The surface this nanobody covered was largely helical. One helix offered phenylalanines, a leucine and a methionine, with polar residues and arginines alongside, and a second ran into a loop with backbone groups available for hydrogen bonding. The target was the surface composition regulator from Klebsiella, or possibly one domain of it.

Target sequence: MNHNDMYSMKNFDFLARSFARMHAQGQPVDLQAIVGNMDEEHREWFCQRYELYCRQVNSPAEAAH

Starting nanobody (VHH): QVQLVESGGGLVQPGGSLRLSCAASGFTISDYGTTWVRQAPGKGPEWIAVIFPYGSLWRTDSTKGRFTISRDNAKNTLYLQMTSLKPEDTALYYCAKWDDDIPGKQYRGPGTQVTVSS

Predicted complex (target, then binder):
């Protein structure tokens, strides 16, 4: 994995967390529009991370702050 | 103090082009994820594009490649180049800095209005 790949995955992980939090706050999140410009590998990875973070944001620990 | 000030909006005919600018102060723009967001009347915010510290980009598919985010680190300024503008692009456009620790939290400017109409 080269340097750009590492930073890209970190950046897209942060993006997935950010959209998941916005979804939990009631803001509309159009996942197809988010991932539509990603290649298939990044799209699959991003969707998995986004779903993970949506589940975490909905947990009782996340709601408690 | 973080401050973002947008400019470059206005009234433009369909098919036209605009370049929006976002002058940043209180932080170094190349150290953070920065983004353009638009909000049309009666709709929620729509994220257009992000540029990350090392130059990685994300862009929404909804604009079909018509909008390009960029930055000039020497001027500490973020840009959005818009082309082939359509009436549905009419919105308040604002730039934002992502928080380091709280995903989804943003520091935003007041925005610049873009109106695409005949």
């Amino acid at each position: 994995m080269n340097h750009n790949d590492m930073y890209s995955m970190k950046n897209f992980d942060f993006l997935a967390r950010s959209f998941a939090r916005m979804h939990a706050q009631g803001q509309p999140v159009d996942l197809q529009a988010i991932v539509g410009n990603m290649d298939e590998e990044h799209r699959e990875w991003f969707c998995q991370r986004y779903e993970l973070y949506c589940r975490q944001v909905n947990s009782p620990a996340e709601a408690a702050h | 103090q973080v401050q973002l000030v947008e400019s470059g909006g206005g009234l433009v005919q369909p098919g036209g082009s605009l370049r929006l600018s976002c002058a940043a102060s209180g932080f170094t723009i190349s150290d953070y994820g920065t983004t353009w967001v638009r909000q049309a009347p009666g709709k929620g915010p729509e994220w257009i594009a992000v540029i990350f510290p090392y130059g990685s980009l994300w862009r929404t598919d909804s604009t079909k490649g018509r909008f390009t985010i960029s930055r000039d680190n020497a001027k500490n300024t973020l840009y959005l180049q818009m082309t082939s503008l359509k009436p549905e692009d009419t919105a308040l456009y604002y730039c934002a800095k992502w928080d380091d620790d709280i995903p989804g939290k943003q520091y935003r400017g007041p925005g610049t209005q873009v109106t695409v109409s005949s």

Every structure and outcome here was computed, with nothing measured in a lab. Residues are numbered sequentially along each chain, without an antibody numbering scheme.

In the starting model, the binder's Trp47 (framework), Trp58 (CDR2) and Trp98 (CDR3) covered the hydrophobic patch, while its residues 59 to 61 lay against target Ala33, Gly36 and Asn37. Each trial modified the parent sequence, meaning the best design so far, and substitutions were carried forward only if they improved on it.

## Trial 1: P53L

My read on P53L was a probable loss in predicted affinity. Pro53, in the binder's CDR2, had only grazed target Asn11, and the variant could not be placed reliably. So small a contact hardly explained the loss, but proline restricts the backbone and may have held the loop in shape.

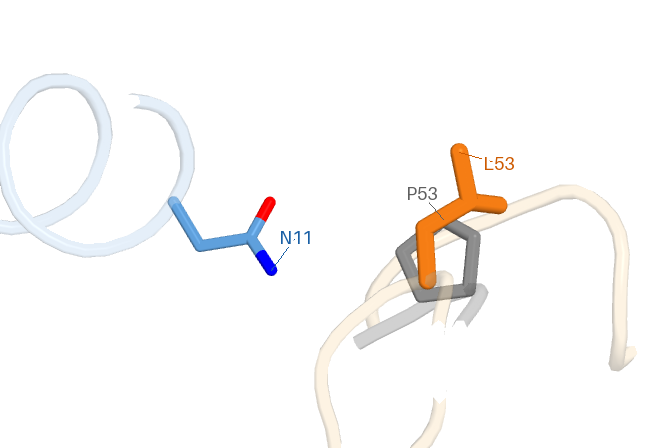
P53L laid onto the parent's pose, with the old side chain in gray, the new one in orange and target Asn11 in blue. Only one of the repeated predictions is pictured each time, with dashes for its possible hydrogen bonds; the text counts only contacts that most of the models share.

## Trial 2: F52L and D99K

Compared with the parent sequence, the variant carrying F52L and D99K ranked lower for predicted binding. Binder Phe52 in CDR2 had rested against target Asn11, while Asp99 in CDR3 had just brushed target Phe14. The new pose was uncertain, and either the missing ring or the reversed charge could have been responsible.

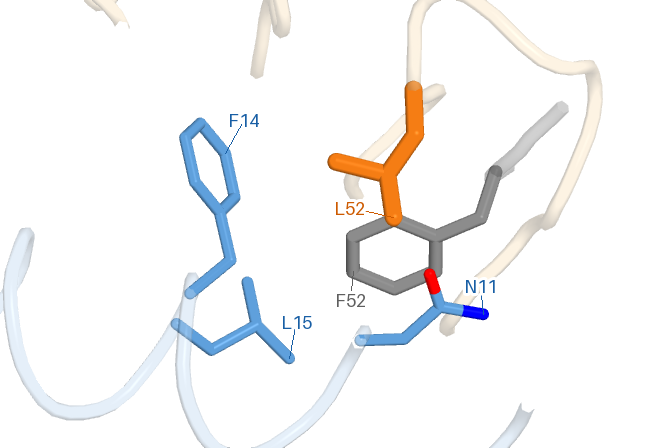
F52L beside target Asn11, Phe14 and Leu15.

## Trial 3: Y54M

Against this target, Y54M was predicted to have essentially no effect. Methionine at this CDR2 position leaned on target Tyr7 as tyrosine had, suggesting that the contact did not need a ring. Elsewhere, binder Ser56 gained a hydrogen bond to target Asn11, and binder Trp58 lost its packing against target Phe12. The parent sequence kept Tyr54.

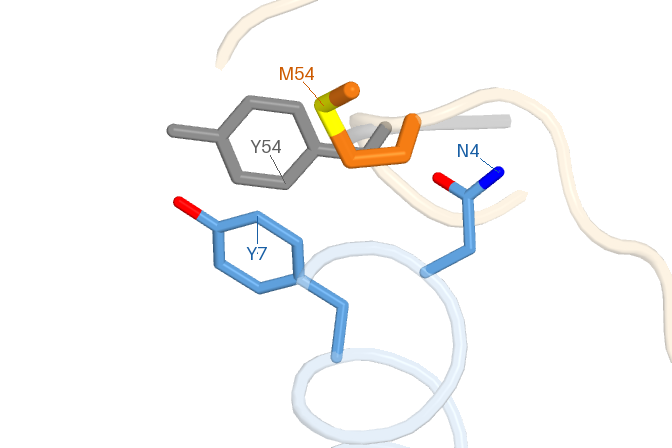
Y54M with target Asn4 and Tyr7.

## Trial 4: F52S and R59Q

I read F52S with R59Q as a likely drop in modelled affinity. Serine removed the binder ring that had met target Asn11. Binder Arg59, also in CDR2, had bonded to target Asn37 through its backbone, which glutamine could in principle do too. That made F52S the likelier cause, although the substitutions were not separated and no dependable pose emerged.

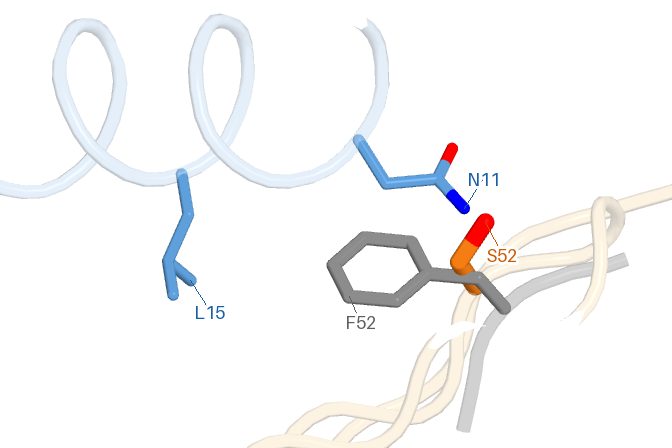
F52S overlaid on the parent's pose, near target Asn11 and Leu15.

## Trial 5: W58F

The W58F variant ranked about level with the parent sequence for predicted binding. Binder Trp58 had nestled among target Phe12, Leu15, Phe19 and Ile34, donating a hydrogen bond to the Ile34 backbone. Phenylalanine cannot make that bond, so an aromatic ring alone may have been enough, though the variant's placement was uncertain. Trp58 stayed.

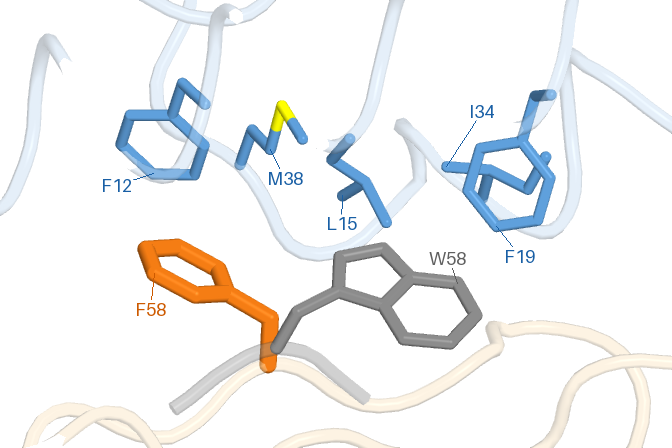
W58F among target Phe12, Leu15, Phe19, Ile34 and Met38.

## Trial 6: W58V

The prediction for W58V was unfavorable. Valine is hydrophobic but short and branched, and it probably could not span the space between target Leu15, Phe19 and Ile34 as a ring could. No reliable pose was available to confirm this.

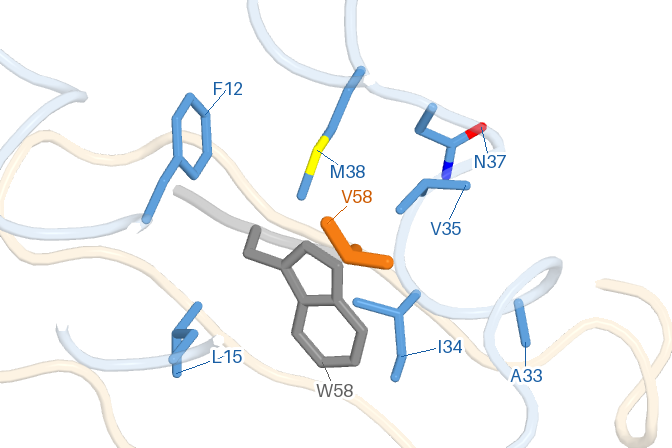
W58V with nearby target residues, including Phe12, Leu15, Ile34 and Met38.

## Trial 7: W58A

My reading of W58A was that predicted affinity probably fell. Alanine left only a methyl group where the binder's tryptophan had filled a hydrophobic hollow, and the complex had no well-defined arrangement. Taken with phenylalanine and valine, this suggested that position 58 needed bulk.

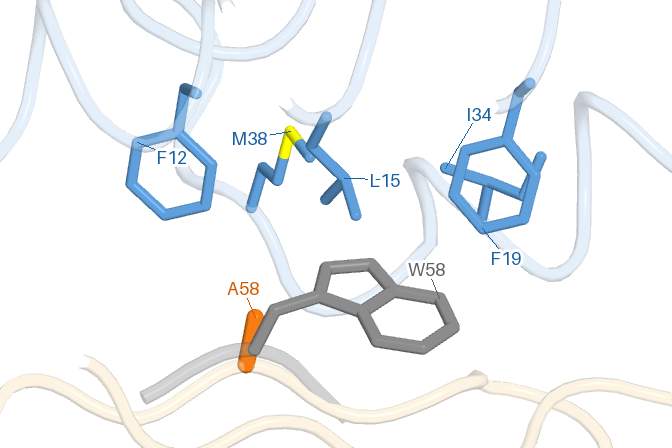
W58A laid onto the parent's pose, among target Phe12, Leu15, Phe19, Ile34 and Met38.

## Trial 8: F52Y

Set against the parent sequence, F52Y ranked lower for computed binding. Tyrosine kept the ring that had lain against target Asn11 and added only a hydroxyl. That group may have been crowded or buried without a partner, but the pose was too uncertain to tell.

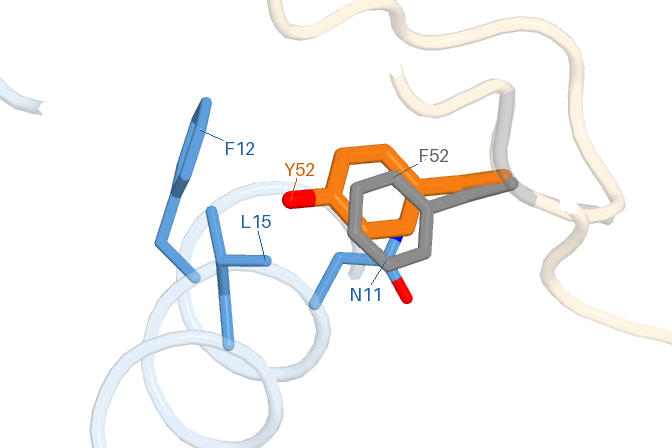
F52Y overlaid on the parent's pose, beside target Asn11, Phe12 and Leu15.

## Trial 9: W58Y and W98D

Together, W58Y and W98D were unfavorable for predicted binding. Two binder tryptophans went at once: Trp58 from the hollow by target Ile34, and Trp98 from its place on target Phe14, Leu15 and Ser18. Tyrosine preserved a ring, whereas aspartate was a drastic change, but this variant, which lacked a trustworthy pose, could not divide the blame.

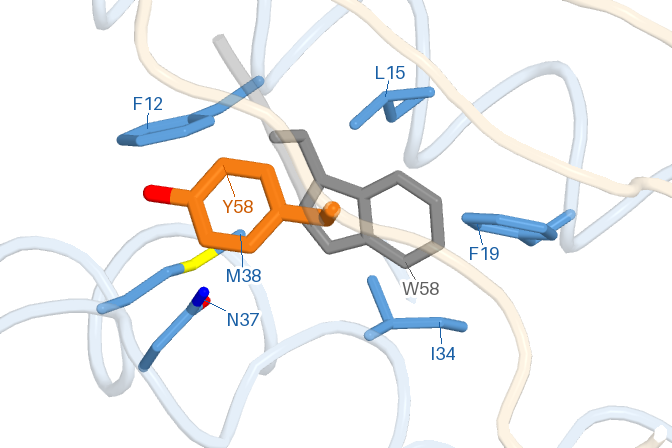
W58Y with surrounding target residues, including Phe12, Leu15, Phe19 and Ile34.

## Trial 10: S56K and G104Y

I took S56K with G104Y as a probable loss in computed affinity. Binder Ser56 in CDR2 had lightly touched target Ser8 and Asn11, and the backbone of Gly104 in CDR3 had hydrogen-bonded to target Ser18. Both replacements were much larger, so either might have crowded the interface. Where they sat remained unresolved.

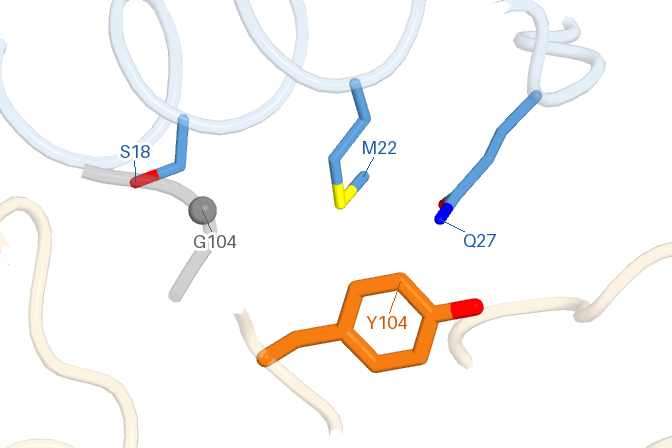
G104Y laid onto the parent's pose, near target Ser18, Met22 and Gln27.

## Trial 11: W98D

On its own, W98D ranked below the parent sequence for predicted binding. A short, charged side chain replaced the broad ring covering target Phe14, Leu15 and Ser18, plausibly giving up packing without reaching a compensating partner. The geometry was uncertain, but this substitution evidently did not need W58Y to cause a loss.

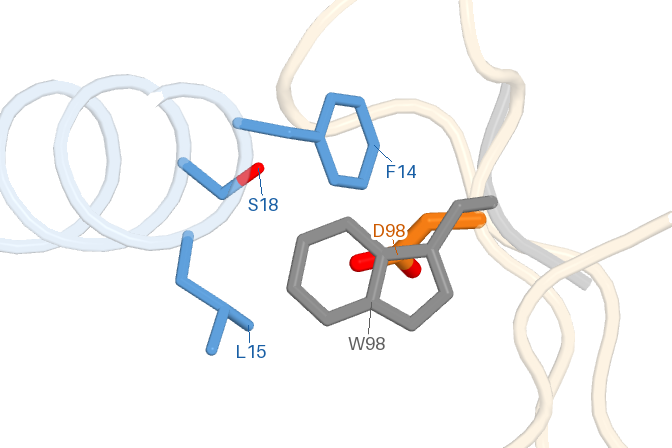
W98D beside target Phe14, Leu15 and Ser18.

## Trial 12: F52Q

F52Q was modelled as unfavorable against this target. Glutamine might have seemed a natural partner for target Asn11, yet no convincing pose formed. Every variant that replaced binder Phe52 had now fallen behind, two of them with no other change, which suggested a preference for a nonpolar ring.

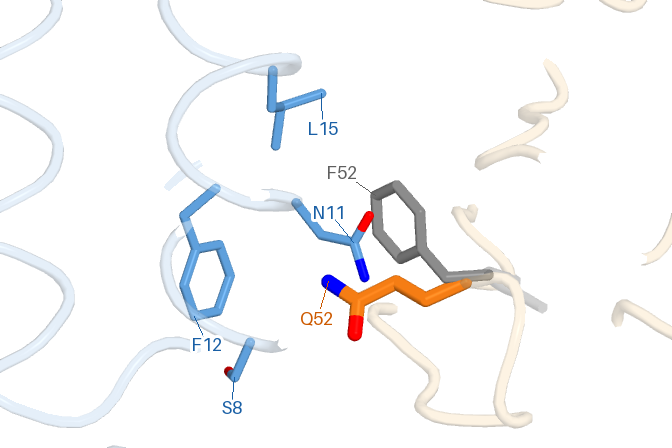
F52Q with target Ser8, Asn11, Phe12 and Leu15.

## Trial 13: G33P

My read on G33P was a probable gain in predicted affinity. Gly33, in the binder's CDR1, had made no consistent contact, whereas proline packed against target Phe14. Its nonpolar ring likely gave that aromatic side chain a surface that glycine could not supply.

Other contacts shifted too. Binder Phe52 gained packing against target Leu15, and binder Ser56 and Thr60 formed hydrogen bonds to target Asn11 and the Ala33 backbone, respectively. Binder Trp58, Trp98 and Pro103 lost their respective packing against target Phe12, Leu15 and Phe14. G33P joined the parent sequence.

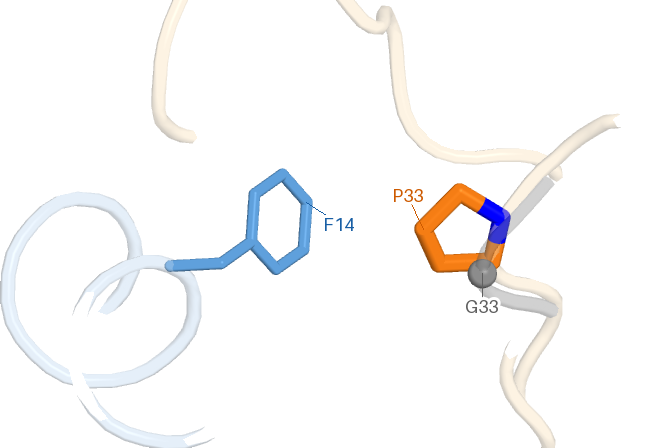
G33P beside target Phe14.

## Trial 14: Y54D

Benchmarked against the updated parent sequence, Y54D ranked far higher for predicted binding. Binder Tyr54 had leaned on target Tyr7, while aspartate instead hydrogen-bonded to target Asn11. A short carboxylate is a good acceptor for an asparagine amide, and since methionine had earlier kept the Tyr7 contact without benefit, the polar bond seemed worth more here than the packing. Binder Thr60 lost its bond to the target Ala33 backbone. Y54D was carried forward.

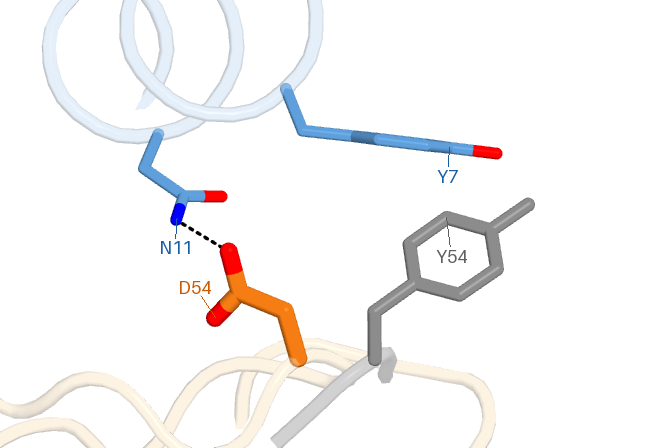
Y54D with target Tyr7 and Asn11.

## Trial 15: F52L and P103G

The prediction for F52L with P103G was strongly unfavorable. Binder Phe52 had by now been lying against target Asn11, Phe14 and Leu15. Leucine kept the first two and picked up target Lys10, but lost Leu15. In CDR3, Pro103 had skimmed target Arg21 and His65, and glycine retained only the faint Arg21 contact. Poorer hydrophobic packing and a looser loop could both have contributed.

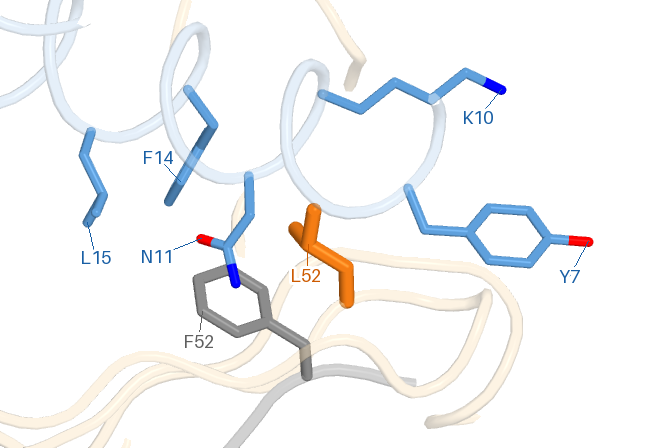
F52L among target Tyr7, Lys10, Asn11, Phe14 and Leu15.

## Trial 16: P33I

I read P33I as probably making no real difference to modelled affinity. Isoleucine met target Phe14 just as proline had. The benefit at binder position 33 therefore seemed to come from nonpolar contact more than from proline's rigid backbone. The parent sequence retained Pro33.

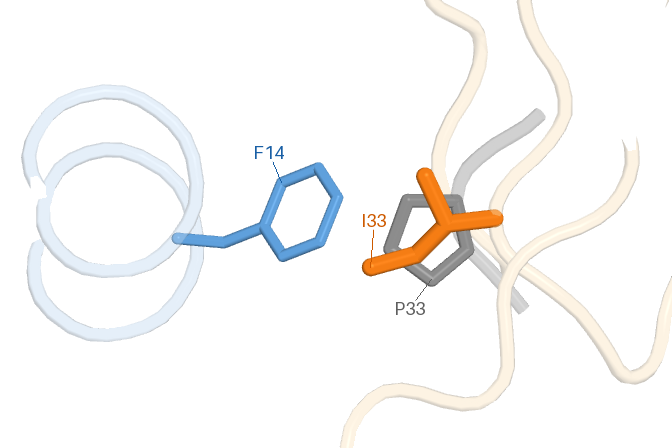
P33I beside target Phe14.

## Trial 17: P103S

Relative to the parent sequence, P103S ranked lower for computed binding. Serine, like proline, only grazed target Arg21, and the faint contact with target His65 disappeared.

The larger changes lay elsewhere. Binder Trp98 gained packing against target Ser18 and Met22, while in the framework Trp47 lost target Phe14 and Ser18, and Pro45 lost target Gln27. Proline may have mattered by holding CDR3 in a shape that let the framework sit against the target.

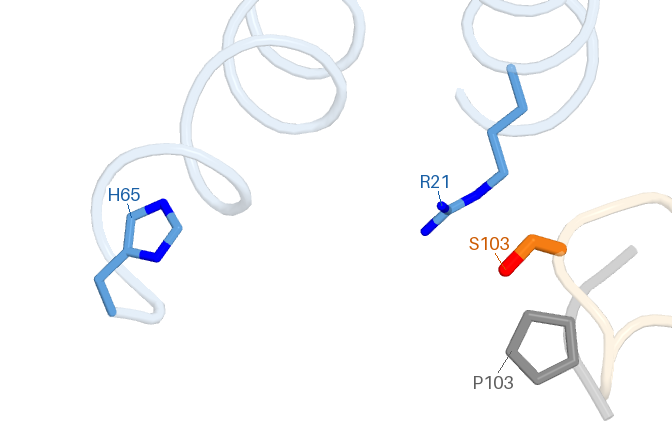
P103S with target Arg21 and His65.

## Trial 18: G55D and W98E

Together, G55D and W98E were favorable for predicted binding. Binder position 55, in CDR2, made no consistent target contact before or after. Binder Trp98 had by this stage only been brushing target Phe14, and glutamate replaced that with a salt bridge to target Arg17.

Why would glutamate suit a position where aspartate had fared poorly? It reaches one carbon farther, and it entered a parent sequence in which the tryptophan had little packing left to lose. The salt bridge was a plausible source of the gain, but neither substitution was tested alone. Both were kept.

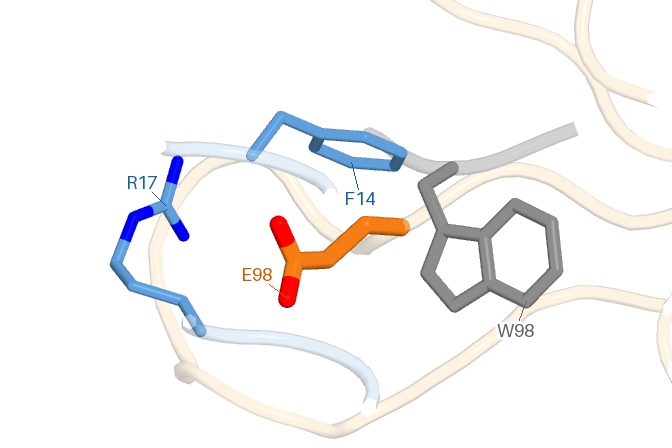
W98E beside target Phe14 and Arg17.

## What this target wanted

The best design overall carried G33P, Y54D, G55D and W98E. It ranked far above the start for predicted binding, and its interface was modelled with confidence.

Final sequence: QVQLVESGGGLVQPGGSLRLSCAASGFTISDYPTTWVRQAPGKGPEWIAVIFPDDSLWRTDSTKGRFTISRDNAKNTLYLQMTSLKPEDTALYYCAKEDDDIPGKQYRGPGTQVTVSS

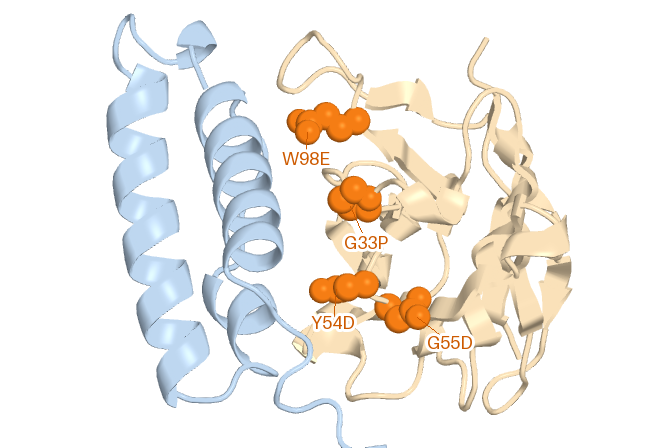
The whole final complex, with the target in pale blue, the binder in pale orange and the side chains that differ from the start as orange spheres.

The predictions favored an aromatic core over the target's hydrophobic patch. Binder Phe52 covered target Asn11, Phe14 and Leu15, and binder Trp58 covered target Leu15, Phe19 and Ile34, with phenylalanine a comparable option at 58 in the starting design. A nonpolar residue at binder position 33, either proline or isoleucine, added contact with target Phe14. Binder Trp47, never varied, spanned target Phe14, Ser18, Phe19 and Met22.

Around that core, the predictions favored matched polar partners. Binder Asp54 and Ser56 bonded to target Asn11, and binder Glu98, introduced along with Asp55, paired with target Arg17. The backbone of binder residues 59 to 61 held on to target Asn37 and Ala33.

The predictions argued against small side chains at binder position 58, aspartate in place of a well-packed Trp98, and every tested replacement of Phe52. They also disfavored enlarging Ser56 and Gly104 together, and favored keeping Pro53 and Pro103, which may have shaped their loops even when they hardly met the target.